Side-chain swaps in a minibinder against dihydrofolate reductase

The target is dihydrofolate reductase from Holdemania.

Target sequence: MEITMIAALDEVGGLGKAGRMPWHCPADLRQFQAYTMGKPLLMGRKTAEPLRRRLLGRQLIIQSRTMKDPDFPVVRTVNEALAWMAARPEFDELVIGGGGEIYALWLPYAAHLRISRIAGRFDCDTFFPKWDPQEWICRKQSEEDGFLLEEWDRTKL

Starting binder sequence: SEEERRARVERLLERLERKLERGEAKSDRYRRQIETAIDAAALFLADGGDADAARRELEPYLN

Backbone model:
């Protein structure tokens, strides 16, 4: 079972400002949609809240210590999310969709990073966790419409 | 205003969501197109509040 973190970052690793992404890149949002379709997608409560009835075609998992929801799986810990995945062997990948606290929590478990690099610096107040370049290799870079797609693999588990 | 544009998009989303709930999509292909558009519009709204981009995703499916 693979764990992939998918994120859009500015040139210095910024995720957002005041709870929002400060850039506009429709092609990246379509890439996110296409990649996550049909897969379990884990998000923190704040990121999931405006989306949870509208991300159709994929299995949303909400990570929250206190939330309950009768219609969506809610996990409180990484181990609960792993148990949820283990009970469903038809899924072979868990995708982590953020936000910043969730990325930091999941980085030790991730084997893959799928990073959309947005040109520029956007004065962000939230950042993706720094990853160790000695533990990761960028195996592929693809120029897309308005962003550079970087695909990173962990070299040591 | 940005609040008015967002409220307008929310109403369009609700309208399309009701269309799906009532089984009013004319084919399975058309239903999936509407679902994909709703998905994209929700991402645009959550992602930084680009209500105009969200509206443009929904427009082909209004009536």
């Amino acid at each position: 079972m693979e764990i992939t973190m998918i994120a859009a970052l500015d040139e210095v690793g910024g995720l957002g400002k005041a709870g929002r992404m400060p850039w506009h890149c429709p092609a990246d949002l379509r890439q996110f949609q296409a990649y996550t379709m049909g897969k379990p997608l884990l998000m923190g409560r704040k990121t999931a809240e405006p989306l949870r009835r509208r991300l159709l075609g994929r299995q949303l998992i909400i990570q929250s210590r206190t939330m309950k929801d009768p219609d969506f799986p809610v996990v409180r810990t990484v181990n609960e999310a792993l148990a949820w995945m283990a009970a469903r062997p038809e899924f072979d990948e868990l995708v982590i969709g953020g936000g910043g606290e969730i990325y930091a929590l999941w980085l030790p478990y991730a084997a893959h990073l799928r990073i959309s690099r947005i040109a520029g610096r956007f004065d962000c107040d939230t950042f993706f966790p720094k990853w160790d370049p000695q533990e990761w290799i960028c195996r592929k870079q693809s120029e897309e419409d308005g962003f550079l797609l970087e695909e990173w693999d962990r070299t040591k588990l | 205003s940005e609040e008015e544009r967002r409220a307008r998009v929310e109403r369009l989303l609700e309208r399309l969501e009701r269309k799906l709930e009532r089984g009013e999509a004319k084919s399975d292909r058309y239903r999936r197109q509407i679902e994909t558009a709703i998905d994209a519009a929700a991402l645009f709204l959550a992602d930084g509040g680009d209500a105009d981009a969200a509206r443009r995703e929904l427009e082909p499916y209004l009536n």

All structures and the effects of all swaps are inferred from computer predictions, not measured.

Candidate 1. The starting binder has no reliable pose, so the partners of its second-helix residues Phe44 and Glu57 are unknown. What does p.Phe44Ala + p.Glu57Asn do to binding? Prediction: Binding becomes weaker, and the start remains the baseline. This candidate cannot be placed reliably either, so no contacts explain the decline.

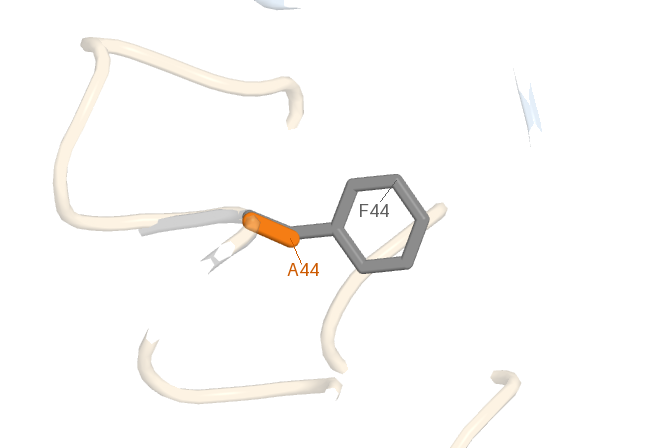
The p.Phe44Ala swap, with the old binder laid onto the new pose: old side chains are gray, new ones orange and target residues blue, though none is near enough to draw here. Each close-up shows one of several predicted models, with close polar atoms joined by dashes; the discussion ignores those that don't recur across predictions.

Candidate 2. Binder Gly48, at the end of the second helix, also has no known partners. Is p.Gly48Tyr likely to strengthen binding? Prediction: Yes, greatly, and this becomes the baseline. Tyr48 lies against target Met21, Trp23, His24 and Leu29 and hydrogen-bonds to the Cys25 backbone. Packing combined with a directional bond probably anchors the binder.

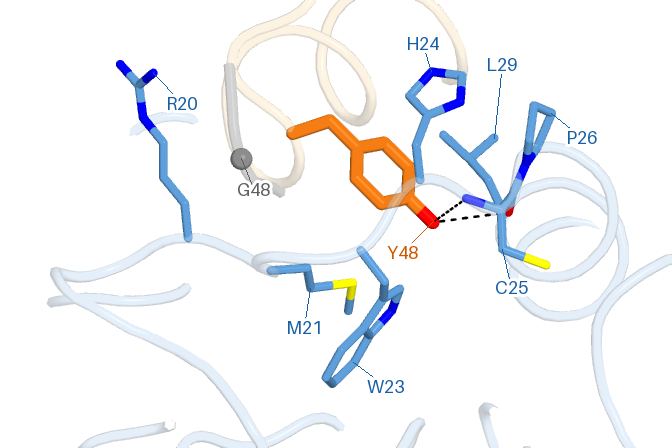
The p.Gly48Tyr swap among target Met21, Trp23, His24, Cys25 and Leu29.

Candidate 3. Binder Leu43, in the second helix, rests on target Leu29, Phe32, Leu51 and Leu55. Would dropping p.Leu43Met from the panel mean missing a better binder? Prediction: No, it binds about the same, so Leu43 stays. Methionine keeps those partners and adds target Gln33, which loses its hydrogen bond with binder Asp39. A flexible nonpolar chain seems an adequate substitute in this greasy patch.

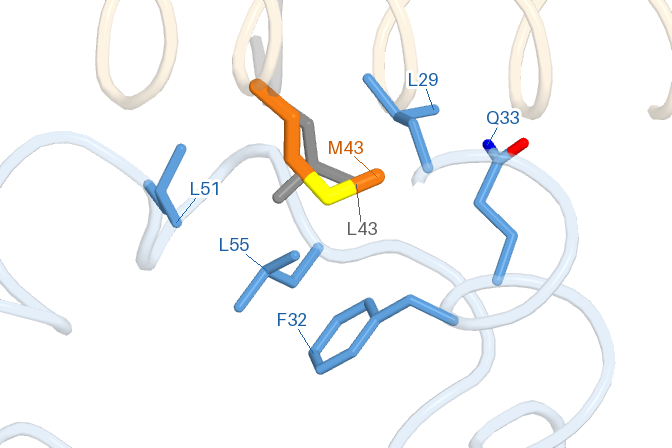
The p.Leu43Met swap with target Leu29, Phe32, Gln33, Leu51 and Leu55.

Candidate 4. Binder Phe44 touches target Pro26 and Leu29, while binder Tyr48 holds the target loop around His24. How does p.Phe44His + p.Tyr48Glu affect binding? Prediction: Binding weakens, and neither swap is kept. The pose shifts: His44 meets target Met21, and Glu48 touches target Ala18 and Gly19 and forms a salt bridge with target Lys46. Losing the loop anchor may be responsible, but the two effects cannot be separated.

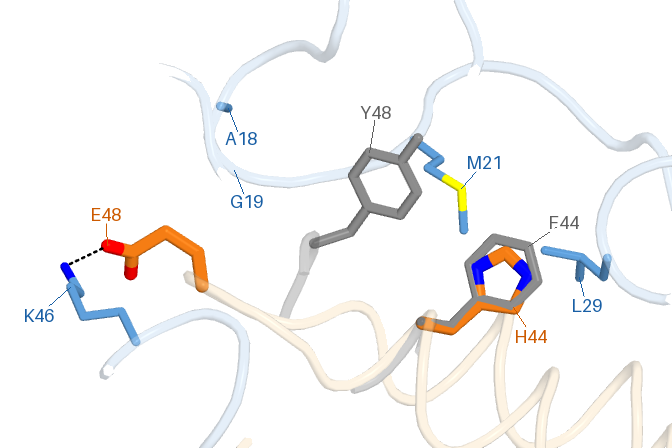
The p.Phe44His + p.Tyr48Glu swaps near target Ala18, Gly19, Met21 and Lys46, with the old binder laid onto the new pose.

Candidate 5. Binder Leu43 sits among target Phe32 and three target leucines. Is p.Leu43Trp likely to tighten binding? Prediction: No, it probably weakens it severely, and the baseline stands. No dependable pose remains, perhaps because the double ring is too large for this patch.

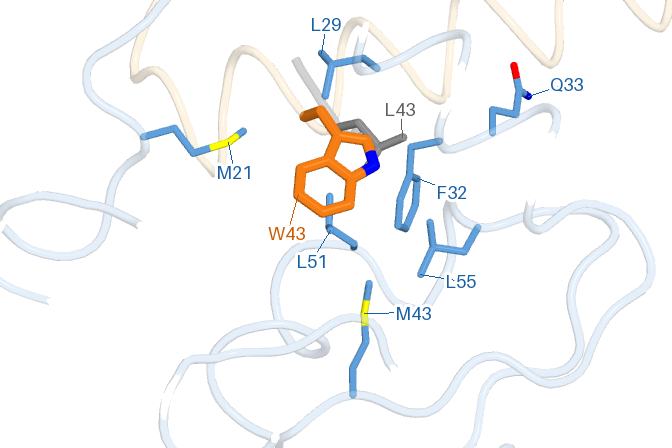
The p.Leu43Trp swap with target Leu29, Phe32, Leu51 and Leu55.

Candidate 6. Binder Ala46, in the second helix, touches target Pro50 and Leu51; binder Asp50, in the following loop, hydrogen-bonds to target His24. Would skipping p.Ala46Gln + p.Asp50Thr cost us a better binder? Prediction: No, drop it; binding declines sharply. Gln46 touches target Leu51 and makes a backbone hydrogen bond with target Met21, while binder Asp47 loses its own. Thr50 touches target His24 without bonding, and binder Tyr48 loses target Trp23. Either swap could be loosening the hold on this target loop.

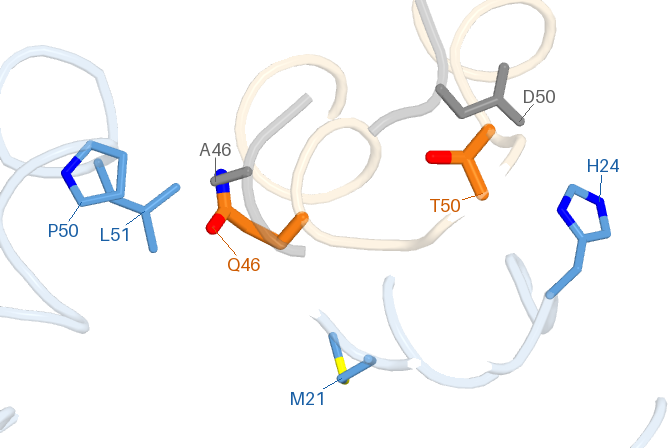
The p.Ala46Gln + p.Asp50Thr swaps with target Met21, His24, Pro50 and Leu51.

Candidate 7. Binder Phe44 leans on target Pro26 and Leu29. What consequence does p.Phe44Gln have? Prediction: Binding is essentially unchanged, so Phe44 stays. Gln44 retains target Leu29, and binder Leu43 gains target Gln33. The aromatic ring appears dispensable.

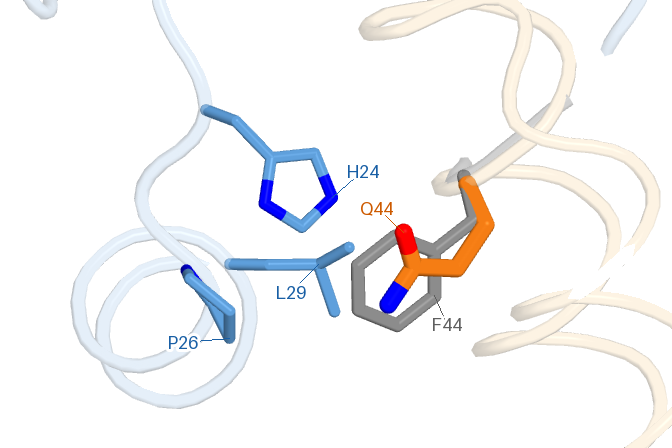
The p.Phe44Gln swap beside target His24, Pro26 and Leu29.

Candidate 8. Binder Tyr48 contacts target Met21, Trp23, His24, Cys25 and Leu29. Should p.Tyr48Ile strengthen binding? Prediction: No, binding is probably far weaker, and Tyr48 is retained. Isoleucine reaches only target Met21 and His24. The shorter, branched chain cannot hydrogen-bond to target Cys25, which, with the reduced packing, likely explains the loss.

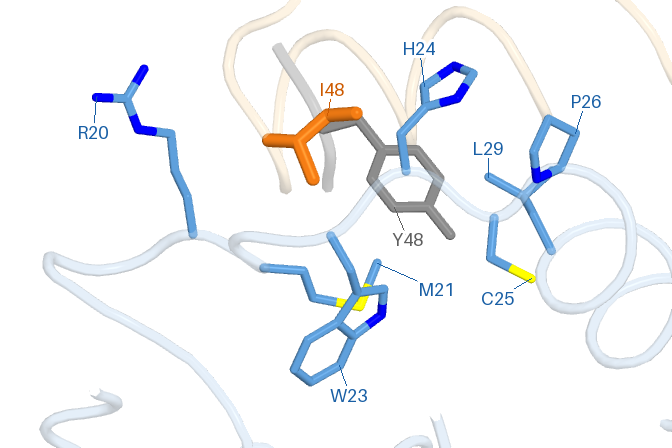
The p.Tyr48Ile swap among target Met21, Trp23, His24, Cys25 and Leu29.

Candidate 9. Binder Gly49, in the loop after the second helix, just grazes target Arg20. Would leaving out p.Gly49Pro mean missing a better binder? Prediction: No, leave it out; binding falls steeply. The pose becomes uncertain. This turn may need backbone angles that glycine allows and proline forbids.

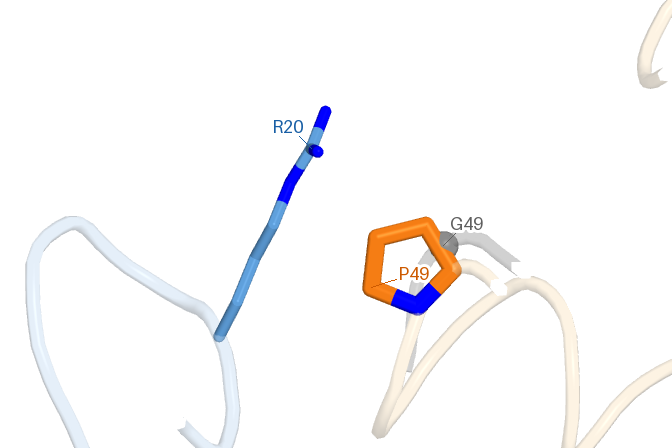
The p.Gly49Pro swap near target Arg20.

Candidate 10. Binder Asp50 touches and hydrogen-bonds to target His24. What does p.Asp50Asn do to binding? Prediction: Binding becomes much weaker, so Asp50 stays. There is no trustworthy pose to inspect. Asparagine is similar in size but neutral, suggesting that the carboxylate matters, either to target His24 or to the shape of the binder's loop.

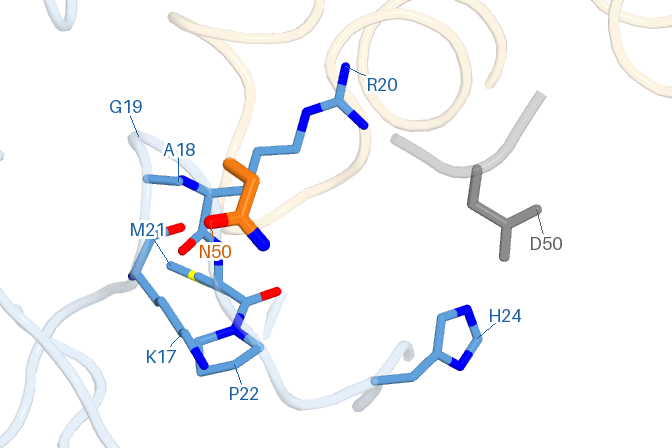
The p.Asp50Asn swap, laid onto the earlier design's pose, near target Arg20, Met21, Pro22 and His24.

Candidate 11. Binder Gly49 has only marginal contact with target Arg20. Is p.Gly49Glu likely to improve binding? Prediction: No, it probably weakens it greatly, and the baseline holds. Despite the opposite charges, no reliable pose emerges. As with proline, losing glycine's backbone freedom is a plausible cause.

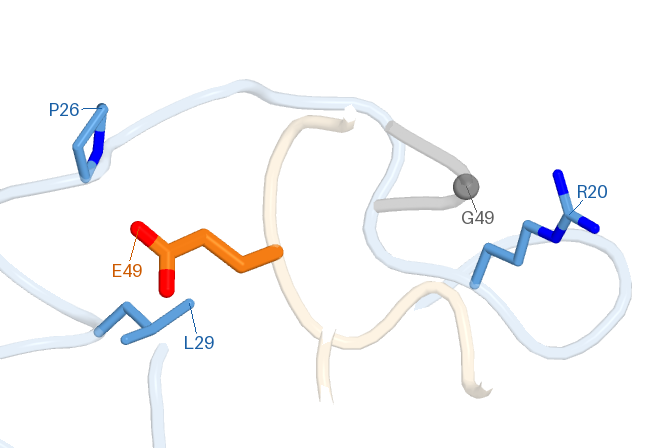
The p.Gly49Glu swap, laid onto the earlier design's pose, with target Arg20, Pro26 and Leu29.

Candidate 12. Binder Leu43 occupies the patch formed by target Leu29, Phe32, Leu51 and Leu55. Would discarding p.Leu43Phe lose a better binder? Prediction: No, discard it; binding declines. Phenylalanine touches the same four residues, but binder Asp39 loses its hydrogen bond to target Gln33 and its contact with target Leu55. Methionine also loses that bond without penalty, so rigid bulk is the likelier problem.

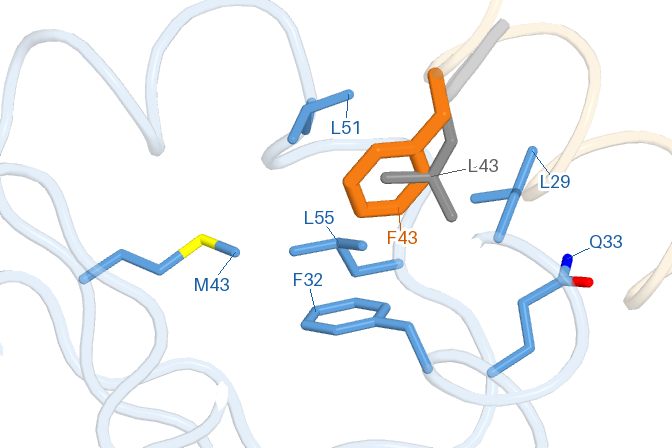
The p.Leu43Phe swap with target Leu29, Phe32, Gln33, Leu51 and Leu55.

Candidate 13. Binder Phe44 meets target Pro26 and Leu29, and binder Ala46 meets target Pro50 and Leu51. How does p.Phe44His + p.Ala46Glu change binding? Prediction: Binding becomes stronger, and both swaps enter the baseline. His44 keeps target Leu29, and Glu46 keeps both of alanine's partners. Binder Leu43 gains target Gln33, while binder Glu57 loses a salt bridge with target Arg30. These contacts do not explain the gain, and neither swap alone can be credited.

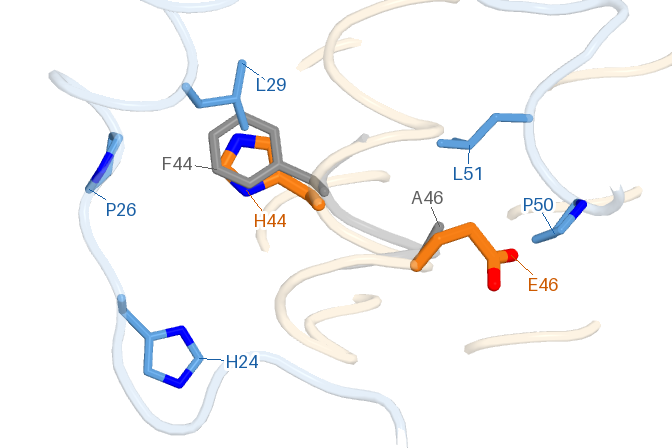
The p.Phe44His + p.Ala46Glu swaps with target Pro26, Leu29, Pro50 and Leu51.

Candidate 14. Binder Asp47, in the second helix, touches target Met21, and their backbones share a hydrogen bond. Is p.Asp47Met likely to strengthen binding? Prediction: Yes, likely, and it joins the baseline. Met47 preserves both interactions and reaches target Phe32, while binder Asp39 gains a hydrogen bond to the target Leu56 backbone. A nonpolar chain probably suits these hydrophobic neighbors better than a charge does.

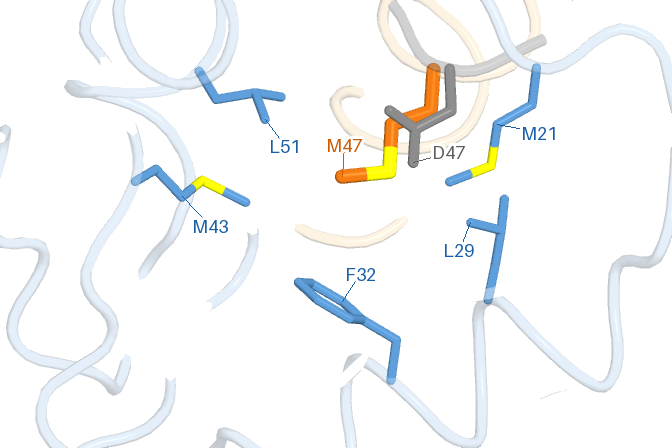
The p.Asp47Met swap among target Met21, Leu29, Phe32 and Leu51.

Candidate 15. Binder Asp39, in the second helix, touches target Leu55, hydrogen-bonds to target Gln33 and Leu56, and forms a salt bridge with target Arg58. Would dropping p.Asp39Trp mean missing a better binder? Prediction: No, drop it; binding is far weaker. Tryptophan lies against target Gln33, Leu55 and Arg58 but makes none of those polar bonds, and binder Leu43 loses target Leu55. Bulk apparently cannot replace the polar network.

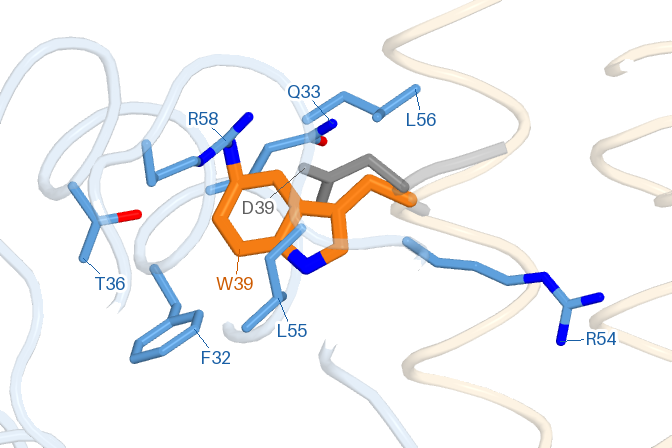
The p.Asp39Trp swap with target Gln33, Leu55, Leu56 and Arg58.

Candidate 16. Binder Glu46 rests against target Pro50 and Leu51. What consequence does p.Glu46Lys have? Prediction: Binding is about the same, so Glu46 stays. Lysine keeps both partners and adds target Thr47. Tolerance of the reversal suggests that the sign of the charge matters little here.

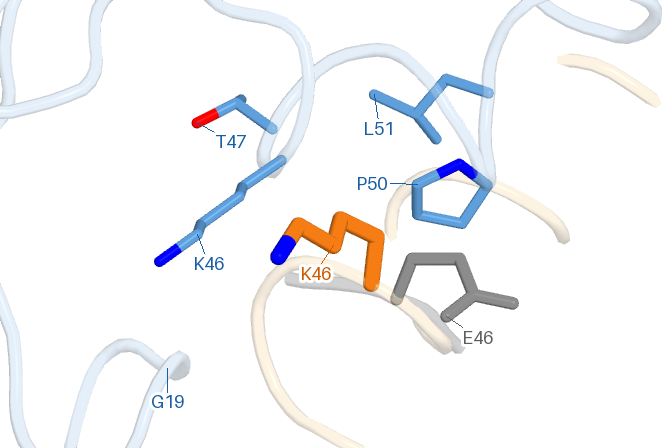
The p.Glu46Lys swap beside target Thr47, Pro50 and Leu51.

Candidate 17. Binder Ala40, in the second helix, scarcely reaches target Gln33. Should p.Ala40Leu tighten binding? Prediction: Yes, probably, and it is carried into the baseline. Leu40 settles against target Leu29, Arg30 and Gln33. Filling space along this target helix seems to outweigh losses elsewhere, including a hydrogen bond from the binder Thr36 backbone to target Gln33.

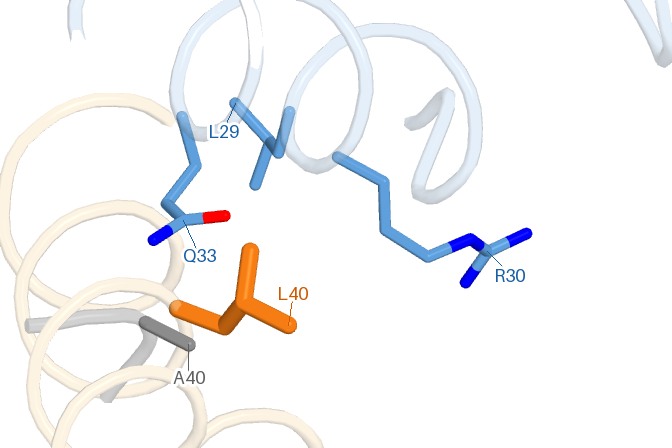
The p.Ala40Leu swap with target Leu29, Arg30 and Gln33.

Candidate 18. Binder Leu13, in the first helix, touches target Arg54; binder Leu45, in the second, has no lasting target contact. Would omitting p.Leu13Phe + p.Leu45Val cost us a better binder? Prediction: No, omit it; binding declines. Phe13 still touches target Arg54, Val45 still has no steady partner, and some contacts appear elsewhere. The interface offers no explanation, though the binder's internal packing may suffer.

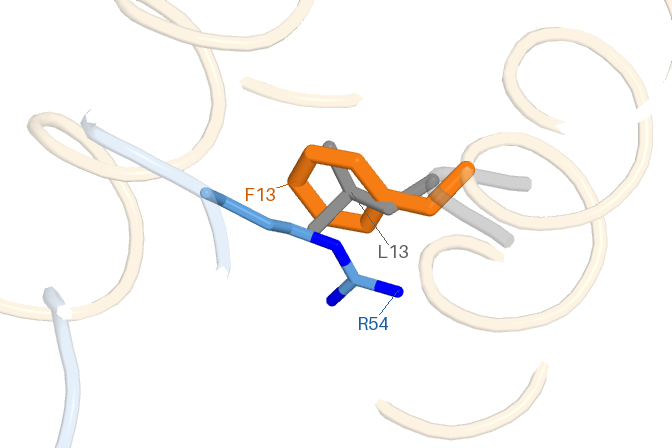
The p.Leu13Phe swap beside target Arg54.

Candidate 19. Binder Glu24, in a loop, has no steady target partner, while binder Tyr48 contacts target Met21, Trp23, His24, Cys25 and Leu29. What does p.Glu24Leu + p.Tyr48Glu do to binding? Prediction: Binding hardly changes, and the baseline stands. Leu24 finds no steady partner either. Unlike in candidate 4, Glu48 keeps target Met21, His24 and Leu29 and the hydrogen bond to the Cys25 backbone. Those interactions may matter more than the ring itself, although the rest of the binder also differs between the two candidates.

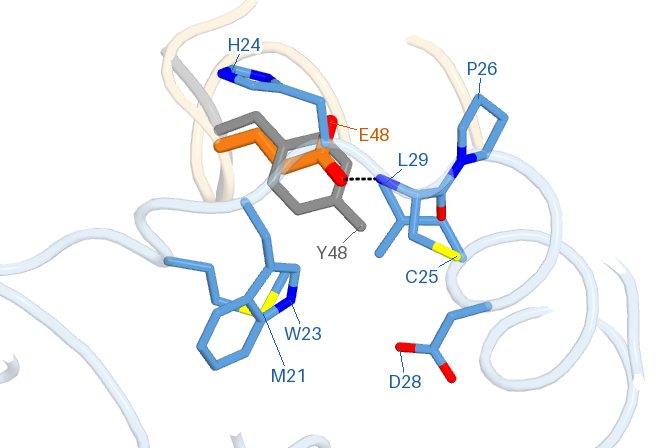
The p.Tyr48Glu swap among target Met21, Trp23, His24, Cys25 and Leu29.

The best design overall is candidate 17, which carries p.Ala40Leu + p.Phe44His + p.Ala46Glu + p.Asp47Met + p.Gly48Tyr. It has a confidently modelled interface and is predicted to bind far better than the start.

Final binder sequence: SEEERRARVERLLERLERKLERGEAKSDRYRRQIETAIDLAALHLEMYGDADAARRELEPYLN

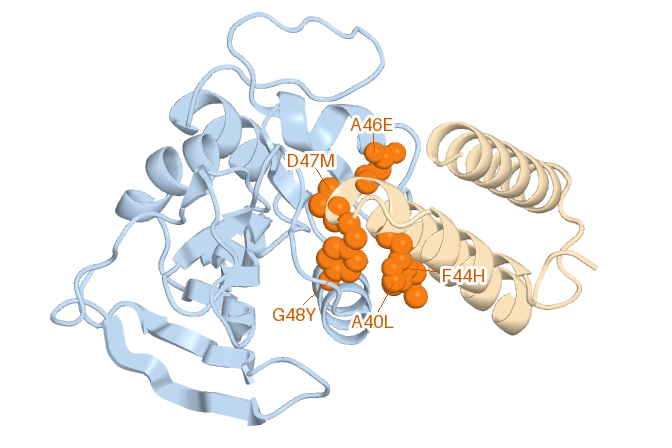
The whole final complex, with the target pale blue, the binder pale orange and side chains that differ from the start as orange spheres.

The predictions favor an interface carried by the binder's second helix and the loop after it. Binder position 48 does best with a side chain that both packs against the target loop around His24 and hydrogen-bonds to the target Cys25 backbone. Tyrosine does this, glutamate manages it in only one of two settings, and isoleucine does not. Nonpolar, nonaromatic side chains are favored nearby: leucine at binder position 40 against target Leu29, Arg30 and Gln33, leucine or methionine at 43 in the patch around target Phe32, and methionine at 47, which finally rests on target Met21 and Leu51.

Around this core, the predictions favor keeping binder Asp39 for target Gln33 and Arg58, binder Asp50 for target His24, and binder Gly49 in the turn. Binder position 44 tolerates a polar residue, and 46 accepts either charge. They disfavor aromatic rings at binder position 43, tryptophan at 39, and every tested replacement of binder Gly49 or Asp50, even one as mild as asparagine for aspartate.